# Minibinder design against a Halomonas RHS repeat protein

The target is an RHS repeat domain-containing protein from an unclassified Halomonas, possibly a single domain of it.

Target sequence: MLTVHRVPGGLARSYAYHVDHTQVTDSLGREERYHFVGAGPGQRWTAHTRADGSVIEYRYDAAGRKVATIDPLGRETLIERDDHGQVIAQTAPDGTRWAIERDALGQPTRIEGPDNQRWQIKRND

Starting binder: QSVEQAIAILLQFNIENLLAKTDDPEERRELESLLELVEAMIEGAFADSKELNAIFKALSKFKGVIKFSNITVYREQ

In silico complex, binder last:
Amino acid sequence: MLTVHRVPGGLARSYAYHVDHTQVTDSLGREERYHFVGAGPGQRWTAHTRADGSVIEYRYDAAGRKVATIDPLGRETLIERDDHGQVIAQTAPDGTRWAIERDALGQPTRIEGPDNQRWQIKRND
Amino acid sequence: QSVEQAIAILLQFNIENLLAKTDDPEERRELESLLELVEAMIEGAFADSKELNAIFKALSKFKGVIKFSNITVYREQ
Repeated sequence: MLTVHRVPGGLARSYAYHVDHTQVTDSLGREERYHFVGAGPGQRWTAHTRADGSVIEYRYDAAGRKVATIDPLGRETLIERDDHGQVIAQTAPDGTRWAIERDALGQPTRIEGPDNQRWQIKRND
Repeated sequence: QSVEQAIAILLQFNIENLLAKTDDPEERRELESLLELVEAMIEGAFADSKELNAIFKALSKFKGVIKFSNITVYREQ
């Protein structure tokens, strides 16, 4: 089944669905593939082949949650999660780290970034 | 370093949490598309309030999304 989506910049994309990947073709004829394993709730996206042939890979924890993205040069962006599976930090290949603190209800209260950046989050719900 | 970048990081973390909870392939594909946009905004350092709000609106159908209008983010010393 072919499905068309628009993205920022006005390009349309068409989708061709296969057993183990989805091929995406934009209005300029550039092709990408999203690879997966498993079916239904157990399906996991394992890789993305971009139009230039470069490949991005994904790694998952035992619960099926993404914990790493591996770029075409094999460099990793790491995702840290708490005991409830919520993201609490991300570390880029160069070591740049962003992290958040959460209150007892799991709501973010502070963002920490490189170079001692600190941001407070206040909620007025 | 701008408040929009900090908000974009917060949004990125929220989308990753939603992805961990979704078992619907169409929701997963939609969330991955939005994550790609947020990552591009962060990498390109072009995050602004208008574009972040548009992404929040696109996410409004998902439970647990942080609404931009319900938070204030400000830099500490």

All structures and outcomes here come from computer predictions, and real binding may differ.

## 1. R29I

Binder R29, in helix 2, has no steady contact with the target. For binding, R29I is predicted to be beneficial, and this variant becomes the running best. I29 packs against target Y15, V24, Y34 and W45, a largely aromatic patch that probably suits a compact hydrophobic side chain better than a flexible, charged one.

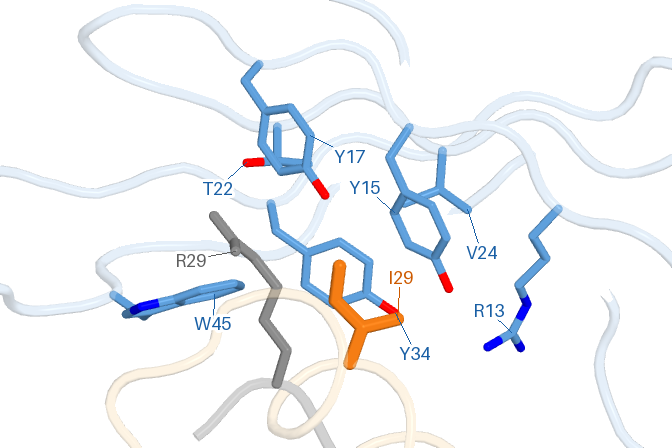
R29I near target Y15, V24, Y34 and W45, with old side chains gray, new ones orange and target residues blue throughout the close-ups. Here and below, any dashes link polar atoms that lie close in one sampled model; a bond that most other predictions lack is treated as absent in the text.

## 2. S33D

Binder S33, in helix 2, hydrogen-bonds to target R13. Basically, S33D leaves predicted binding where it is, so S33 stays. D33 forms a salt bridge with R13 and a hydrogen bond to target Y34, but repulsion from nearby target E32 may cancel the gain.

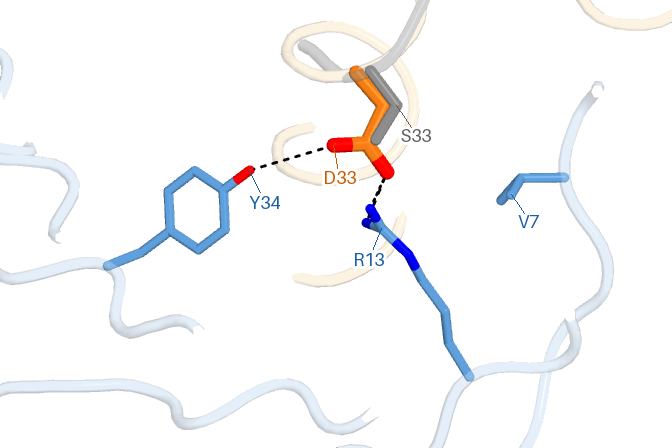
S33D with target V7, R13 and Y34.

## 3. N70T and Y74F

Binder loop residue N70 pairs backbones with target N124. Binder Y74, in the strand, pairs likewise with target Q120, makes a further hydrogen bond to it, and rests against Q120 and K122. Relative to the running best, these replacements seem to leave modelled complex formation unaffected and are not kept. T70 also touches target D125, while F74 loses the extra hydrogen bond. Both backbone pairings persist, which may matter more than the side chains.

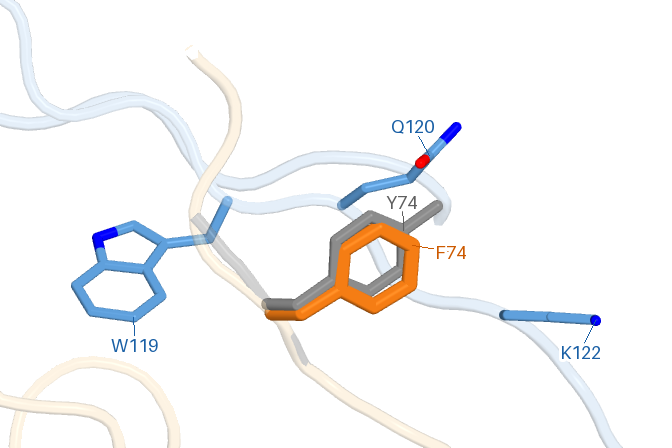
Y74F with target W119, Q120 and K122.

## 4. E36D and E76D

Binder E36, in helix 2, forms a salt bridge with target R50. Binder E76, just past the strand, bridges to target R110, pairs backbones with R118 and touches R118, W119 and Q120. For binding, the pair is predicted to be neutral and is dropped. D36 only grazes target H48, while D76 keeps the backbone pairing and hydrogen-bonds to Q120. The shorter acids lose both salt bridges, suggesting that neither is essential.

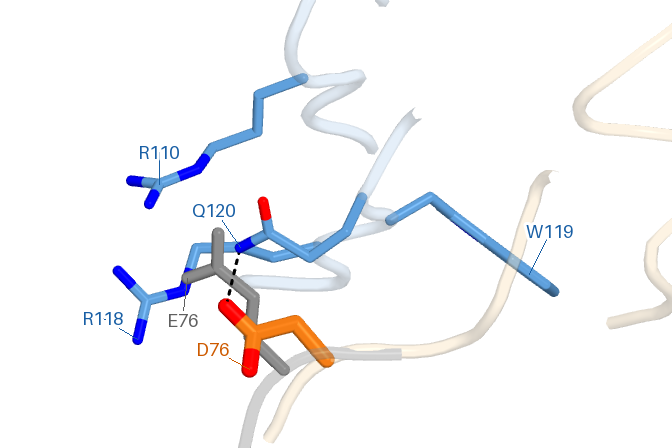
E76D with target R110, R118, W119 and Q120.

## 5. P25Q and F68Y

Binder P25, early in helix 2, lies against target Y17 and W45, while binder loop residue F68 has no steady target contact. Basically, these replacements push predicted binding upward, and both enter the running best. Q25 hydrogen-bonds to target T22 and packs against F36 and W45, whereas Y68 still has no lasting contact. Glutamine's reach and polar tip offer a plausible explanation, but neither replacement is tested alone.

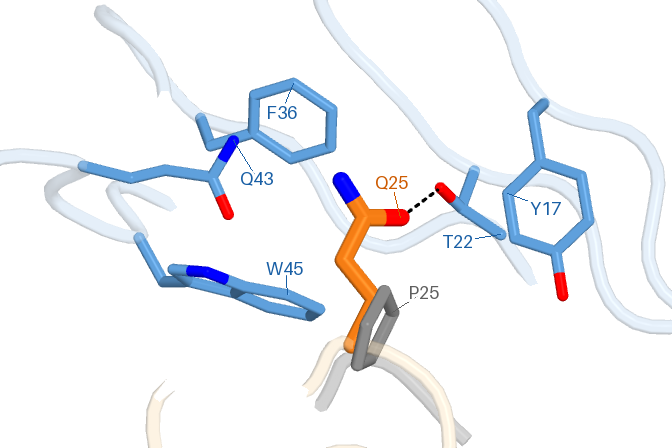
P25Q with target Y17, T22, F36 and W45.

## 6. A6G and V73I

Binder A6, in helix 1, and V73, in the strand, both pack against target W119. Relative to the running best, the pair seems to disfavor modelled complex formation and is discarded. I73 still touches W119, but G6 only brushes target I111, and binder V3 loses W119 too. Looser packing around the tryptophan is a likely cause, though this variant cannot separate the two replacements.

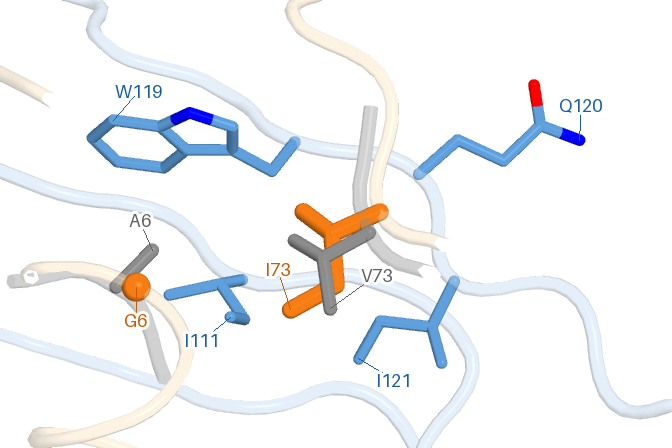
A6G and V73I with target I111, W119, Q120 and I121.

## 7. E26K and R28K

In binder helix 2, E26 hydrogen-bonds to target T3, H5 and Y17 and packs against H5, Y15 and Y17. Binder R28 lies on target W45 and hydrogen-bonds to Y60. For binding, the two lysines are expected to be neutral and are not adopted. The hydrogen bonds disappear, but K26 still touches Y15 and K28 still touches W45, so this packing may be enough.

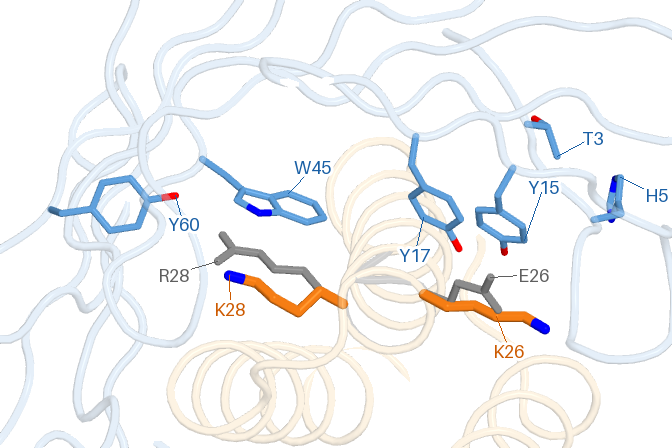
E26K and R28K with target T3, H5, Y15, Y17, W45 and Y60.

## 8. E26K

Here only binder E26 changes, the helix 2 residue hydrogen-bonded to target T3, H5 and Y17. Basically, E26K moves predicted binding neither way, so E26 stays. K26 packs against target H5 and Y15 without hydrogen bonds. The glutamate's bonds may add little because water competes for the same groups.

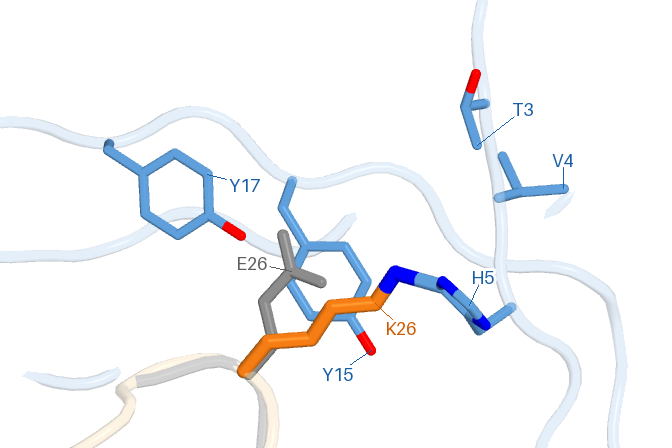
E26K with target T3, H5, Y15 and Y17.

## 9. A6G

Binder A6, whose methyl group meets target W119 from helix 1, is now replaced alone. Relative to the running best, A6G is predicted to disfavor complex formation and is rejected. G6 hardly touches target I111 and W119, and binder V3 again loses W119, which binder S2 and Q5 now contact. Glycine removes the methyl and makes helices less stable, and it is probably enough to explain the loss in variant 6.

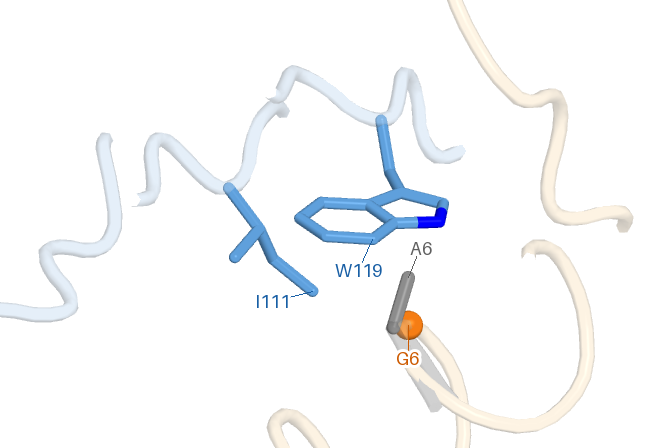
A6G with target I111 and W119.

## 10. S33D

Binder S33, in helix 2, still hydrogen-bonds to target R13 in the running best, which now carries Q25 and Y68. For binding, S33D is computed to be neutral and is left out. D33 again gains a salt bridge with R13 while sitting near target E32, so attraction and repulsion may offset each other.

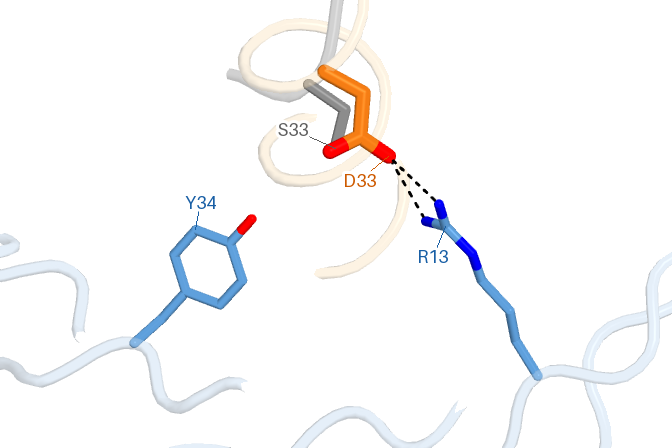
S33D with target R13 and Y34.

## 11. N17D and E51Q

Binder N17, in helix 1, touches target Q86 and V87 and hydrogen-bonds to the V87 backbone. Binder E51, in helix 3, has no steady target contact. Basically, the pair leaves predicted binding level and is not kept. D17 retains the hydrogen bond and gains a salt bridge with target R102, but loses its packing on V87, possibly an even trade. Q51 stays out of contact.

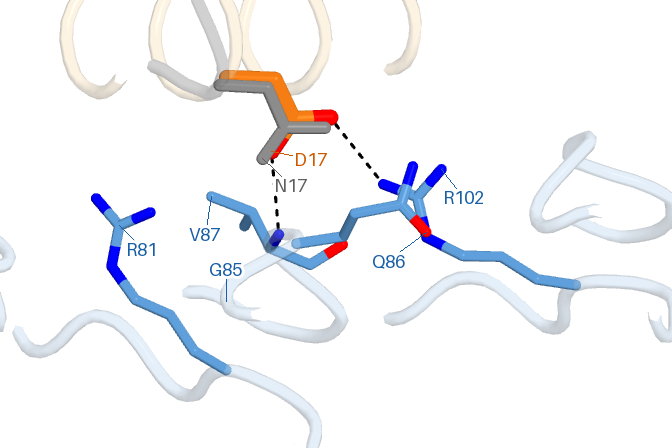
N17D with target Q86, V87 and R102.

## 12. E32Q

Binder E32, in helix 2, packs against target Y34 and forms a salt bridge with K66. Relative to the running best, E32Q seems to leave modelled complex formation unaffected, so the glutamate stays. Q32 keeps Y34, reaches target W45 and hydrogen-bonds to Y58, which may make up for the lost salt bridge.

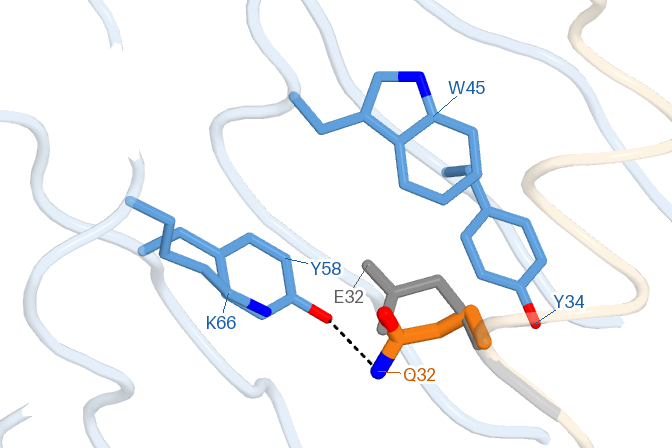
Binder E32Q with target Y34, W45, Y58 and K66.

## 13. F13K

Binder F13, in helix 1, nestles among target V87, I88, A89, Q90, W98, A99 and I100. For binding, F13K is predicted to be severely detrimental and is rejected. K13 leaves that patch, hydrogen-bonds to the backbone of target G106 and sits near the like-charged R102. Binder A6 and E16 also lose their contacts with target W119 and K66. The ring probably anchors helix 1 on a hydrophobic surface that suits a charge poorly.

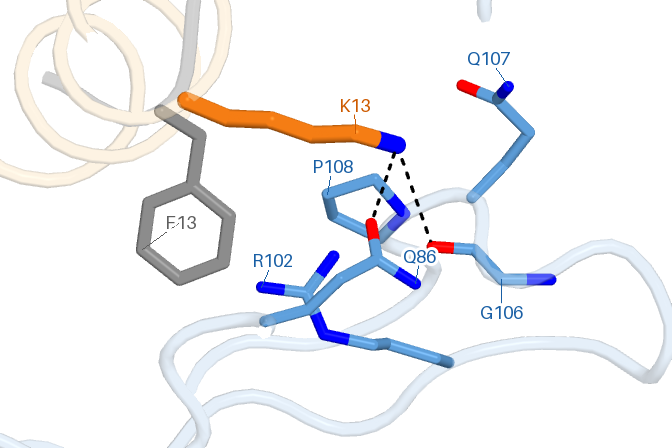
F13K with target Q86, R102, G106 and P108, with the old binder laid onto the new pose.

## 14. R75P

Binder R75, at the end of the strand, packs against target Q117 and W119. Basically, R75P does not shift predicted binding, and R75 stays. P75 retains the W119 contact. Proline may be tolerated because it is the neighbors, binder Y74 and E76, whose backbones pair with the target.

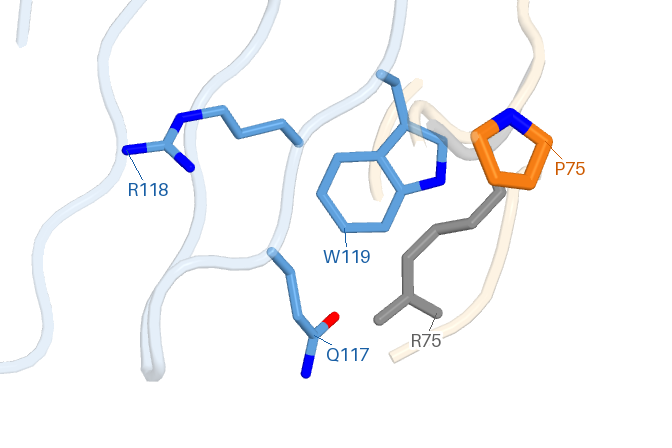
R75P with target Q117, R118 and W119.

## 15. R28K and E39K

In binder helix 2, R28 contacts target W45 and Y60, while E39 has no steady target partner. Relative to the running best, the pair is expected to leave complex formation unaffected and is dropped. K28 keeps W45 without the Y60 hydrogen bond, and K39 just skims target T69. As in variant 7, a long, positive side chain against the tryptophan appears sufficient.

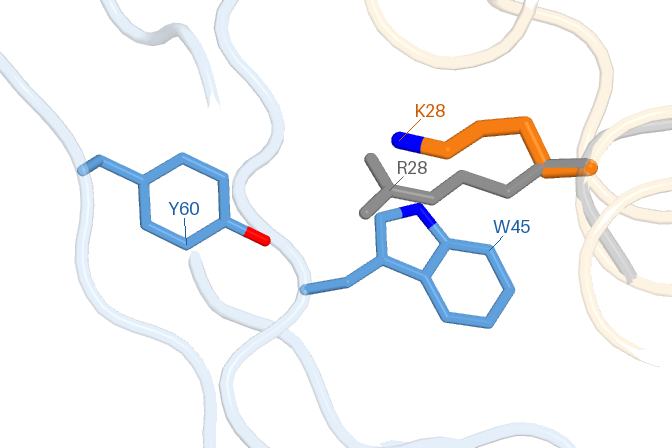
R28K with target W45 and Y60.

## 16. E26K and E32Q

In binder helix 2, E26 hydrogen-bonds to target T3, H5 and Y17, and E32 contacts target Y34 and K66. For binding, the combination is predicted to be neutral and is not adopted. K26 touches target Y15, while Q32 packs against Y34 and W45 and hydrogen-bonds to Y58. Together with the single replacements, this suggests that neither position needs a negative charge.

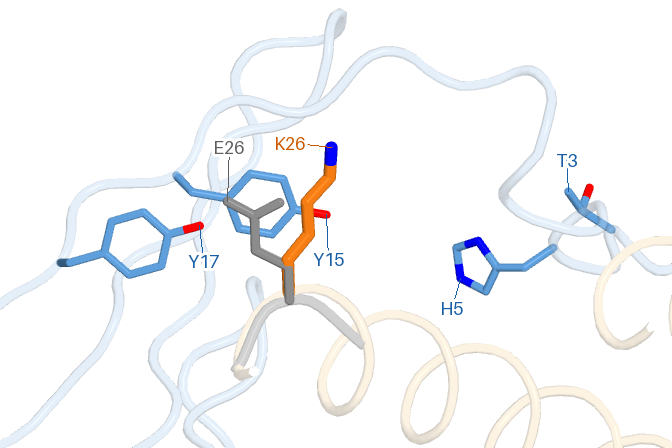
E26K with target T3, H5, Y15 and Y17.

## 17. R28M and E36Y

In binder helix 2, R28 contacts target W45 and Y60, and E36 bridges to target R50 while lying near target E32. Basically, these replacements push predicted binding sharply downward and are discarded. The variant has no reliable placement on the target, so contacts cannot explain the loss. Earlier variants tolerate K28 and D36, which keep their charges. Lost charge or tyrosine's bulk could be responsible, but neither replacement is isolated.

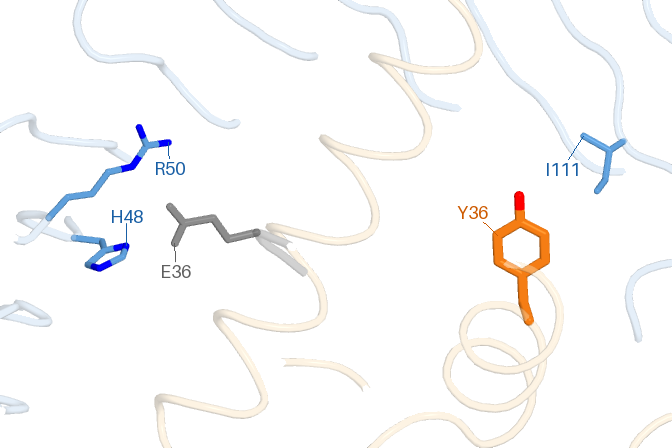
E36Y with target H48, R50 and I111, with the variant laid onto the earlier design's pose.

## 18. I9E and L10A

In binder helix 1, I9 packs against target W98, and L10 against target P108 and I121. Relative to the running best, the pair seems to strongly disfavor modelled complex formation and is rejected. No trustworthy arrangement of the complex emerges. Adding a charge and shrinking a leucine plausibly spoil the hydrophobic face of the helix, though the share of each is unknown.

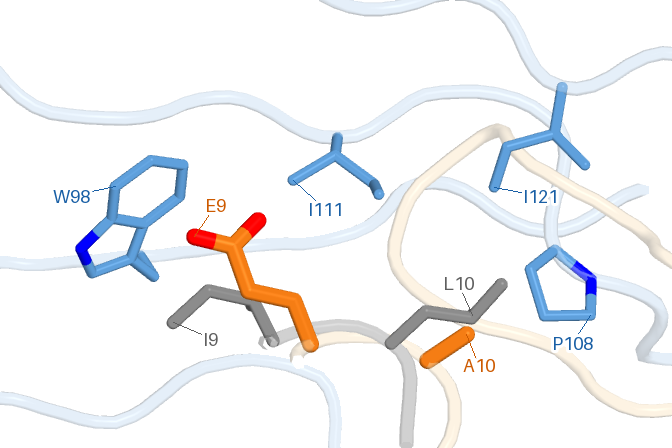
I9E and L10A with target W98, P108, I111 and I121, with the variant laid onto the earlier design's pose.

## The best design and what the target wants

The best design is variant 5, carrying P25Q, R29I and F68Y. It is predicted to bind far better than the starting binder, with a confidently modelled interface.

Final binder: QSVEQAIAILLQFNIENLLAKTDDQEERIELESLLELVEAMIEGAFADSKELNAIFKALSKFKGVIKYSNITVYREQ

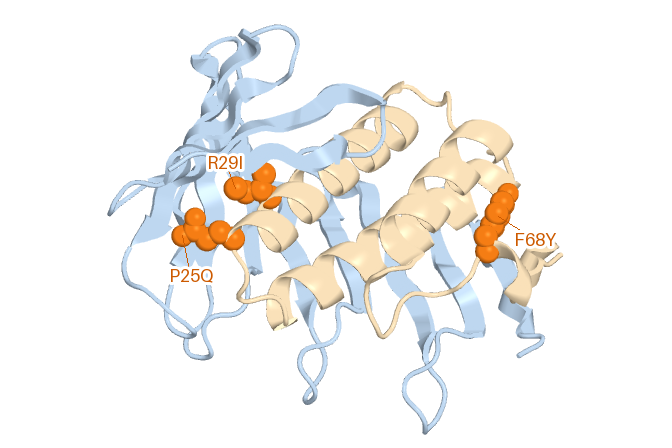
The final complex, with the target pale blue, the binder pale orange and side chains that differ from the start as orange spheres.

The predictions favor a hydrophobic face on binder helix 1: F13 in the patch around target V87, W98 and I100, A6 against W119, and I9 and L10 against W98, P108 and I121. On helix 2, they favor isoleucine at position 29 among target Y15, V24, Y34 and W45. Q25, reaching target T22, F36 and W45, is favored only as tested together with Y68.

Binder N70, T72, Y74 and E76 pair backbones with target N124, K122, Q120 and R118, and tolerate the side-chain replacements tried at 70 and 74 to 76. Polar swaps at binder positions 17, 26, 32 and 33 make little predicted difference, even when they add a salt bridge.

The predictions argue against glycine at binder position 6, lysine at 13, and the pairs I9E with L10A and R28M with E36Y. Keeping a long, positive side chain at 28 and an acid at 36 is the cautious choice.